The target is a rhodanese domain-containing protein from the fungus Wallemia, possibly shown here as just one of its domains. Rhodanese domains are best known for sulfur-transfer chemistry.

Target sequence: MNFVQYKDIKPLTEAPTEDKVLIDVREPNEVIQGSIPSSYNLPLSKFEHALDLDDAEFKNLYGFNNPASGNDHKRDSIFFCLSGKRAAIACDLATKRGIKNIHNYQGSYADWLANEQAREQKALD

The site begins on a target helix, with Pro28, Asn29, Val31, Ile32 and Gln33. It runs through the loop from Gly34 to Ser39 into a strand at Tyr40 and Asn41, and a second helix adds Asn60, Leu61 and Tyr62. It therefore offers both greasy side chains and polar backbone groups. The binder is a 65-residue minibinder made of helices.

Starting binder: MTLQERLLEAYERVQARNPQQANRIRSGDSPENRYRILKAQDEEGKLTEDEKVLLAVYEEVVRSQ

The predicted pose of the binder on its target:
Amino acid sequence: MNFVQYKDIKPLTEAPTEDKVLIDVREPNEVIQGSIPSSYNLPLSKFEHALDLDDAEFKNLYGFNNPASGNDHKRDSIFFCLSGKRAAIACDLATKRGIKNIHNYQGSYADWLANEQAREQKALD
Amino acid sequence: MTLQERLLEAYERVQARNPQQANRIRSGDSPENRYRILKAQDEEGKLTEDEKVLLAVYEEVVRSQ
Repeated sequence: MNFVQYKDIKPLTEAPTEDKVLIDVREPNEVIQGSIPSSYNLPLSKFEHALDLDDAEFKNLYGFNNPASGNDHKRDSIFFCLSGKRAAIACDLATKRGIKNIHNYQGSYADWLANEQAREQKALD
Repeated sequence: MTLQERLLEAYERVQARNPQQANRIRSGDSPENRYRILKAQDEEGKLTEDEKVLLAVYEEVVRSQ
């Protein structure tokens, strides 16, 4: 797996593409309070079962293409959580499933918030 | 039900019915920004009933802060 930083994430939030998917593995009770823009939520609690779904069912439930699909070798999957620990678990599970092009936003939502707050403060100065 | 339980329920209903709309709403990084997104869509007549419920609950959250 590869590690990515805020500078790699910010452009995806501004110009989302189908070939780079930002995946929040936090539980919904966290996501309702805030998230990285344009991210999809695949809670870690549902992660392994979700990957076993057929492609149509996965897409219907989660809104993006199942990264475990046998024909999906071109997409980058970028996992994050609050602080990086759950995202690392998700990356390990995805690797064991044979998913390719796995990225870990190690700083996760906490790092995103810190950077956005710094950016907003600079705009006010 | 608490406000947070109502928010979770309304959010999960939108996620289940229209994951792409849930993704668009998540482009708002906070409850206030999500309220603004939903409110603008409501003014254009574009919300389903489930999404109107979510809008109302996010409005309550914003007002409670």

Everything below, structures and binding changes alike, comes from computation; no measurement has confirmed it. Each design is compared with the reference, the best design so far, which at first is the starting binder.

## Design 1: Gly28→Arg

What happens when the binder's Gly28, near the end of helix 2, becomes a long, charged arginine?

Result: this design is far less likely to bind, by the model, and the reference stays. Gly28 has no steady contact with the target, so no lost contact accounts for the drop. The model does not settle on a pose for Arg28, and the cause stays open.

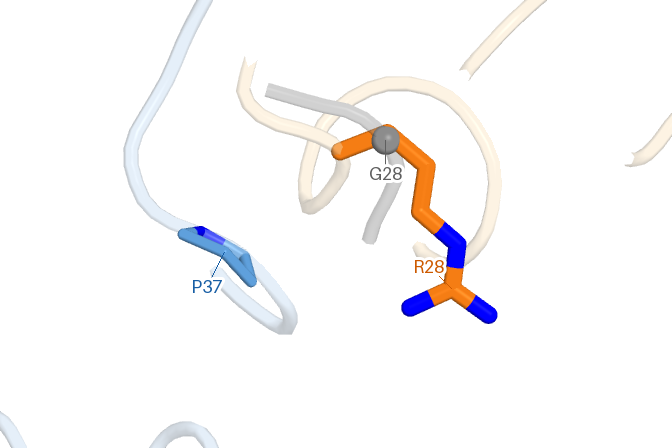
Gly28→Arg laid onto the earlier design's pose, near target Pro37, with the old side chain gray, the new one orange and the target's residues blue. Here and below, any dashes link polar atoms that lie close in one sampled model; only those that persist from model to model count as bonds in the text.

## Design 2: Arg34→Gln

Can a neutral glutamine stand in for the binder's Arg34 on helix 3?

Result: the mutation is expected to reduce affinity greatly, so Arg34 is kept. Arg34 hydrogen-bonds to the backbone of target Val31 and to Ser35, and rests against Gly34. Glutamine is shorter and uncharged, which probably makes that set of contacts hard to keep, though its own pose is uncertain.

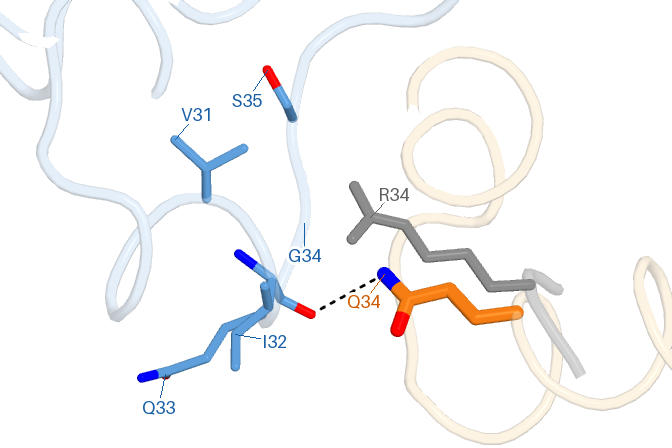
Arg34→Gln, with target Val31, Ile32, Gln33, Gly34 and Ser35.

## Design 3: Tyr11→Thr

Does the binder need an aromatic ring at position 11, in helix 1, or will small threonine do?

Result: the design underperforms in silico by a wide margin, and the reference is unchanged. Tyr11 lies against target Pro28 and Ile32. Threonine has far less surface to cover them, a likely reason for the fall, but the model gives no dependable pose to check.

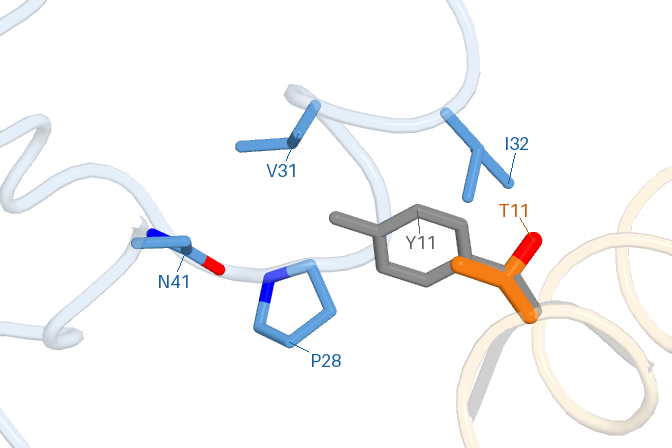
Tyr11→Thr laid onto the earlier design's pose, with target Pro28, Val31, Ile32 and Asn41.

## Design 4: Asp29→Met

What if the acidic Asp29, in the loop after helix 2, becomes a greasy methionine?

Result: predicted binding is weaker, and Asp29 remains. The aspartate sits against target Pro37, with the like-charged Glu116 nearby. Methionine removes that repulsion, yet the design still loses ground. With no trustworthy pose for Met29, the contacts do not say why.

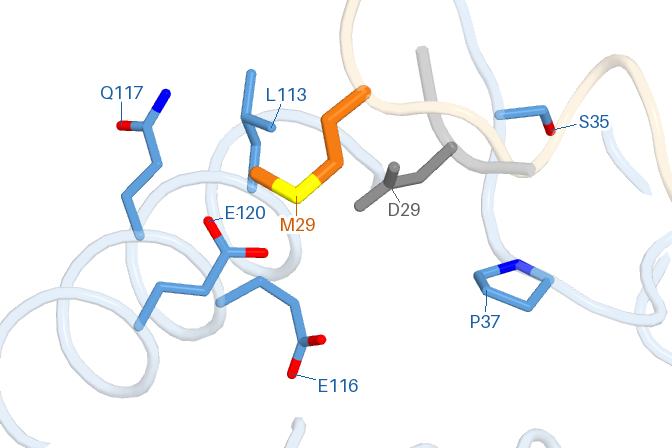
Asp29→Met, with target Ser35, Pro37, Leu113, Glu116, Gln117 and Glu120.

## Design 5: Ser30→Ala

How much does the hydroxyl of Ser30, in the same binder loop, matter?

Result: the design is less likely to bind, by the model, and is not carried forward. Ser30 makes only a marginal contact with target Gln33, too little to explain the loss. Alanine cannot hydrogen-bond through its side chain, which may matter, but its placement is unclear.

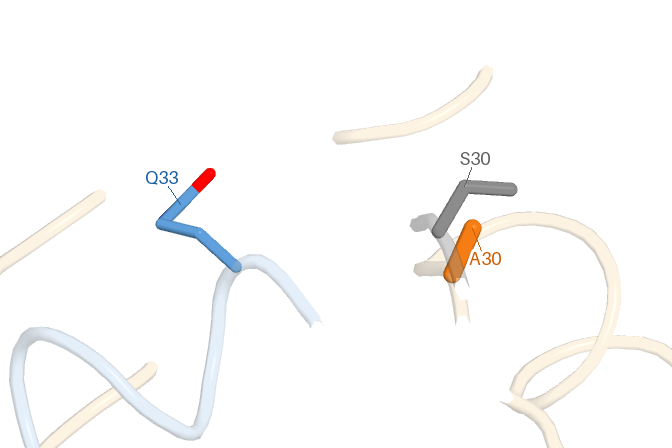
Ser30→Ala, with target Gln33.

## Design 6: Gln20→Phe

Would a large aromatic at position 20, on helix 2, find something to hold?

Result: the mutation is expected to reduce affinity, so Gln20 stays. Gln20 only grazes target Lys59 and Gly63. A bulky, greasy ring probably suits these polar, sparse surroundings poorly, although the model offers no firm pose for it.

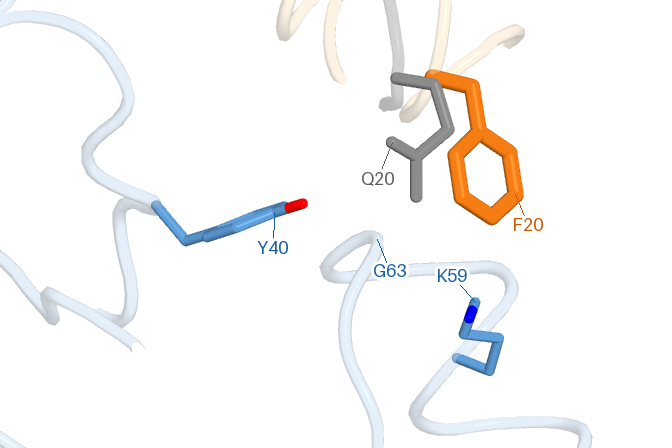
Gln20→Phe laid onto the earlier design's pose, with target Tyr40, Lys59 and Gly63.

## Design 7: Tyr11→Met

Threonine was small; can methionine, long and greasy, replace Tyr11?

Result: this one underperforms in silico too, and Tyr11 is retained. The tyrosine covers target Pro28 and Ile32. Methionine keeps the greasy character but has no ring, so aromaticity may count here as well as size. Its predicted position is too uncertain to test the idea.

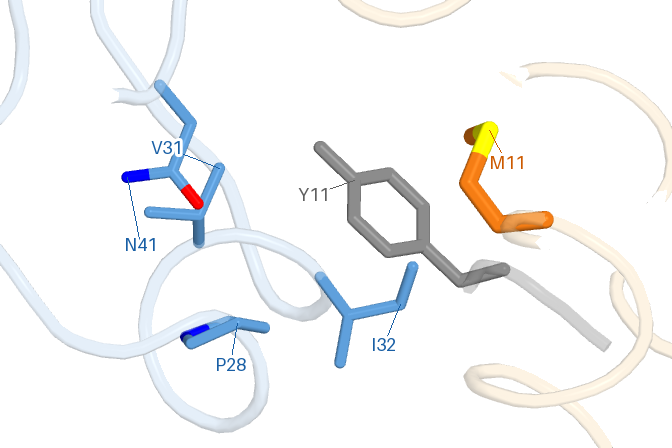
Tyr11→Met, with target Pro28, Val31, Ile32 and Asn41.

## Design 8: Ser27→Gln

What does a longer polar side chain do at position 27, on helix 2 beside the target's loop?

Result: predicted binding is far stronger, and this design becomes the new reference. Ser27 makes only slight contact with target Pro37 and Ser38, whereas the Gln27 side chain hydrogen-bonds to the backbone of Ser38. The extra reach plausibly helps, even though the binder's Asn23 loses its packing on Tyr40.

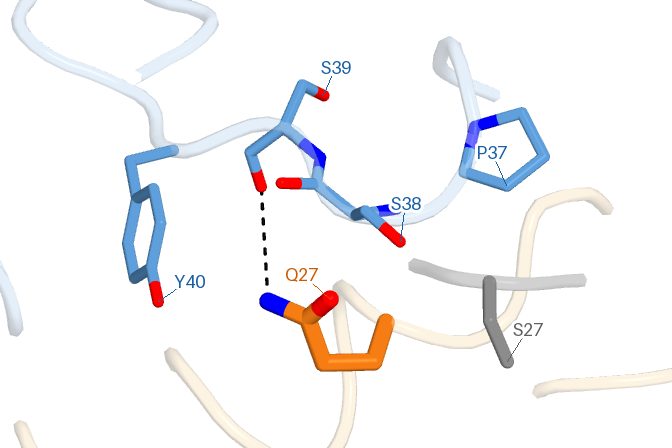
Ser27→Gln, with target Pro37, Ser38, Ser39 and Tyr40.

## Design 9: Tyr11→Asn

With Gln27 in place, can position 11 accept a small polar asparagine?

Result: the design is far less likely to bind, by the model, and the reference holds. Asn11 still touches target Ile32 but gives up Pro28. Elsewhere, Gln4 loses its hydrogen bond to Gln33, Glu12 its contact with Pro28, and Arg26 its packing on Val31; Arg34 gains a hydrogen bond to the backbone of Ile32. A small polar group is probably a poor cover for this greasy patch.

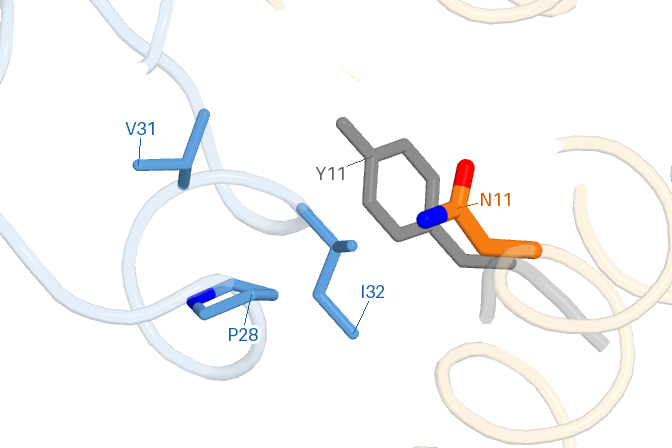
Tyr11→Asn, with target Pro28, Val31 and Ile32.

## Design 10: Gly28→Arg

How does arginine at position 28 fare now that its neighbor is Gln27?

Result: this time the mutation is expected to enhance affinity, and it joins the reference. Arg28 itself makes no steady contact. Around it, the backbone of Gln27 now hydrogen-bonds to the backbone of target Ser38, and Arg26 packs on Tyr40. Asn23 exchanges a hydrogen bond to the backbone of Tyr62 for one to that of Leu61, while Gln15 loses its own bond to Leu61 and Glu12 its contact with Pro28. The benefit looks indirect and may depend on Gln27, since the same mutation fell short without it.

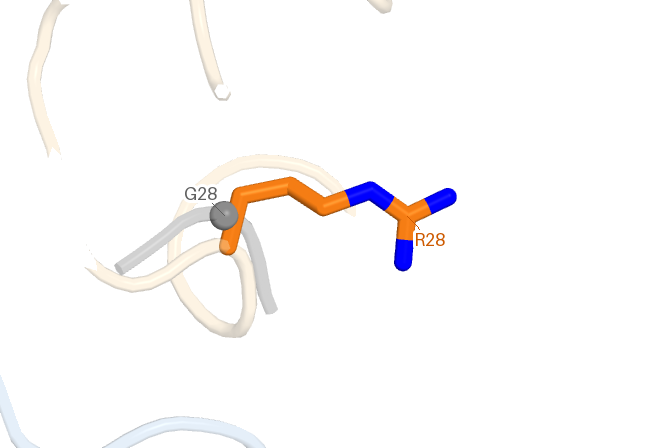
Gly28→Arg, with no target residue close enough to be drawn.

## Design 11: Leu7→Phe

Is there room for a larger greasy side chain at position 7, on helix 1?

Result: predicted binding is much weaker, and Leu7 stays. Leu7 packs against target Ile32. Phenylalanine is also greasy, so its bulkier, rigid ring may be the difficulty, but the model is unsure where it goes.

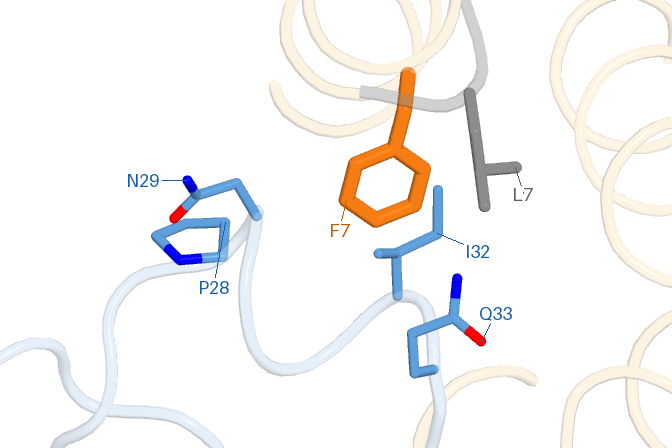
Leu7→Phe, with target Pro28, Asn29, Ile32 and Gln33.

## Design 12: Leu8→Trp

Would tryptophan, the largest side chain, cover more of the target than Leu8 does?

Result: the design falls far behind the reference in silico and is dropped. Leu8 already nestles against target Pro28, Asn29 and Ile32. Tryptophan is probably too big for that space, though no reliable pose shows this directly.

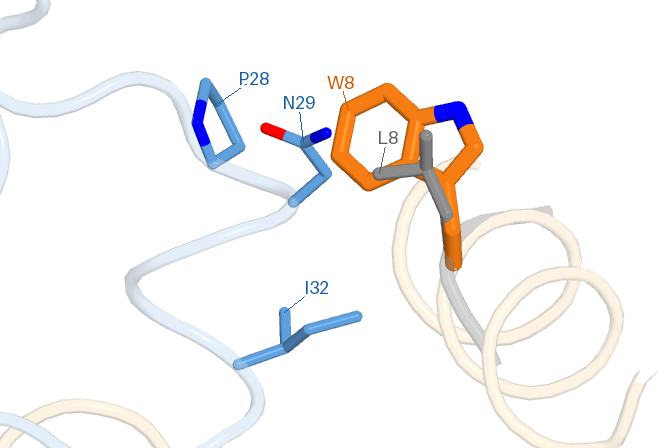
Leu8→Trp, with target Pro28, Asn29 and Ile32.

## Design 13: Leu7→Asn

If size is changed less but polarity more, does position 7 tolerate asparagine?

Result: it is expected to reduce affinity sharply, and the reference keeps Leu7. The leucine's partner is target Ile32, a greasy residue that a polar amide likely matches poorly. Again, the new side chain has no well-defined place.

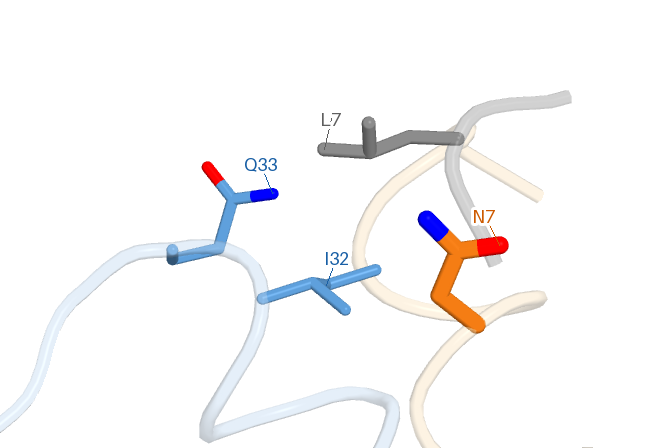
Leu7→Asn laid onto the earlier design's pose, with target Ile32 and Gln33.

## Design 14: Arg26→Pro

What does proline do in the middle of the stretch of helix 2 that faces the target?

Result: the design is far less likely to bind, by the model, so Arg26 remains. Arg26 packs on target Val31, Tyr40 and Asn41 and hydrogen-bonds to the backbone of Ser39; Pro26 just grazes Pro37. The whole pose shifts. Gln20 loses its bond to Asn60, Asn23 its bond to the Leu61 backbone, and Gln27 its backbone pairing with Ser38. New packing by Pro19 on Tyr62 and Gly63, and by Ile25 on Ser35, does not make up for this. Proline tends to disrupt helices, a likely cause.

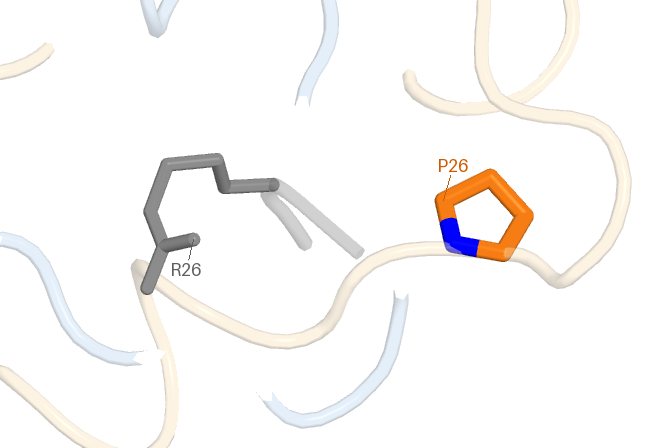
Arg26→Pro, with the old binder laid onto the new pose and no target residue close enough to be drawn.

## Design 15: Asp29→Gly

Methionine was tried at position 29 earlier; what about no side chain at all?

Result: the design outperforms the reference in silico and replaces it. Gly29 gives up the packing on target Pro37 but keeps the backbone-to-backbone hydrogen bond with Ser35. Gln27 trades its bond to Tyr40 for one to the backbone of Ser39, and Arg34 packs on Gly34, while Arg26 leaves Tyr40. Losing a negative charge near Glu116 may help, but methionine lost it too, so glycine's small size may also matter.

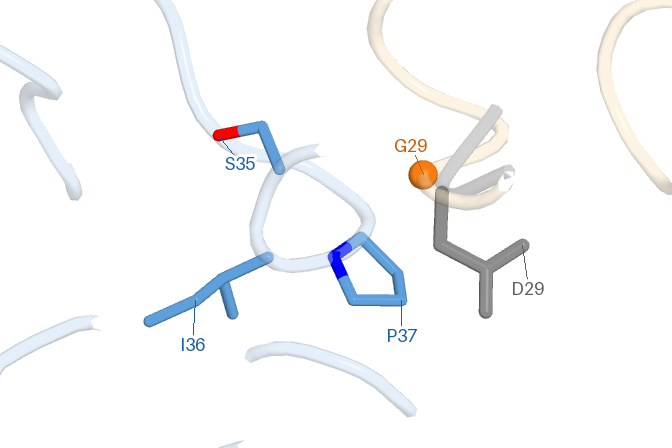
Asp29→Gly, with target Ser35, Ile36 and Pro37.

## Design 16: Arg26→Ala

Proline changes the backbone as well as the side chain; what if only the side chain of Arg26 is cut back?

Result: predicted binding is about the same, and the reference is kept. Arg26 packs on target Val31 and Asn41, while Ala26 makes only faint contact with Val31. Tyr11 also loses Pro28, and hydrogen bonds disappear from Gln27 to the Ser39 backbone and from Arg34 to the Ile32 backbone. Why so many losses cost so little is not clear from the contacts.

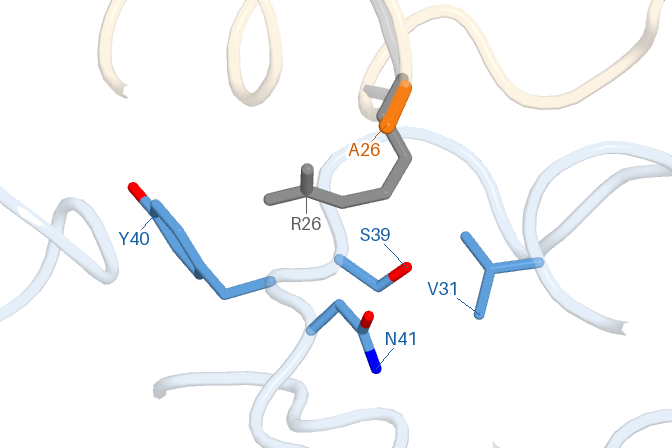
Arg26→Ala, with target Val31, Ser39, Tyr40 and Asn41.

## Design 17: Gln15→Phe

Can a greasy ring at position 15, at the end of helix 1, make better use of the target's Leu61?

Result: the model sees essentially no change in binding, and Gln15 stays. Gln15 hardly meets Leu61, whereas Phe15 packs against it. Arg26 also gains Tyr40 and a hydrogen bond to the backbone of Ser39, but Tyr11 loses Pro28. The gains and the loss may roughly cancel.

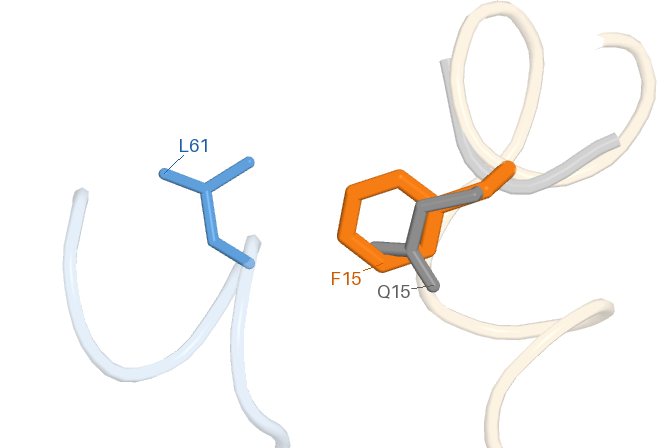
Gln15→Phe, with target Leu61.

## The best design and what the target wants

The overall best is the Asp29→Gly design, which carries Ser27→Gln, Gly28→Arg and Asp29→Gly together. Its predicted binding is far stronger than the starting binder's.

Final binder: MTLQERLLEAYERVQARNPQQANRIRQRGSPENRYRILKAQDEEGKLTEDEKVLLAVYEEVVRSQ

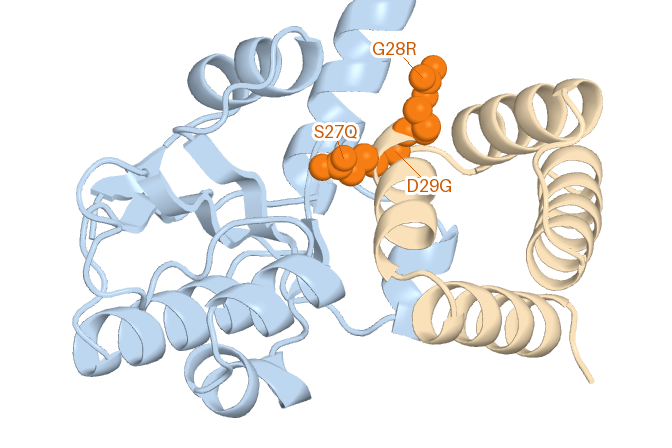
The whole final complex, with the target pale blue, the binder pale orange and the side chains that differ from the start as orange spheres.

The predictions favor a binder that treats this site as two surfaces. For the greasy patch around target Pro28 and Ile32, they favor leucine at positions 7 and 8 and tyrosine at 11. Larger rings at 7 or 8 and polar asparagine at 7 or 11 are best avoided, and neither threonine nor methionine replaces the tyrosine.

For the loop and its exposed backbone, they favor side chains that reach and hydrogen-bond. Arg34 holds the backbone of Val31 and Ile32, and glutamine is a poor substitute. Gln27 reaches the backbone of Ser38 and Ser39, and is the clearest single gain. Glycine suits position 29, where its backbone pairs with Ser35; methionine did not help there, though it was tried before Gln27 and Arg28 were present. Arg28 is favored only alongside Gln27, and for no obvious contact reason.

Other positions call for lighter handling. Position 26 tolerates alanine but not proline, so an intact helix seems to matter more than the arginine itself. Position 15 accepts glutamine or phenylalanine about equally. Gln20 and Ser30 are better left alone, even though their contacts are slight.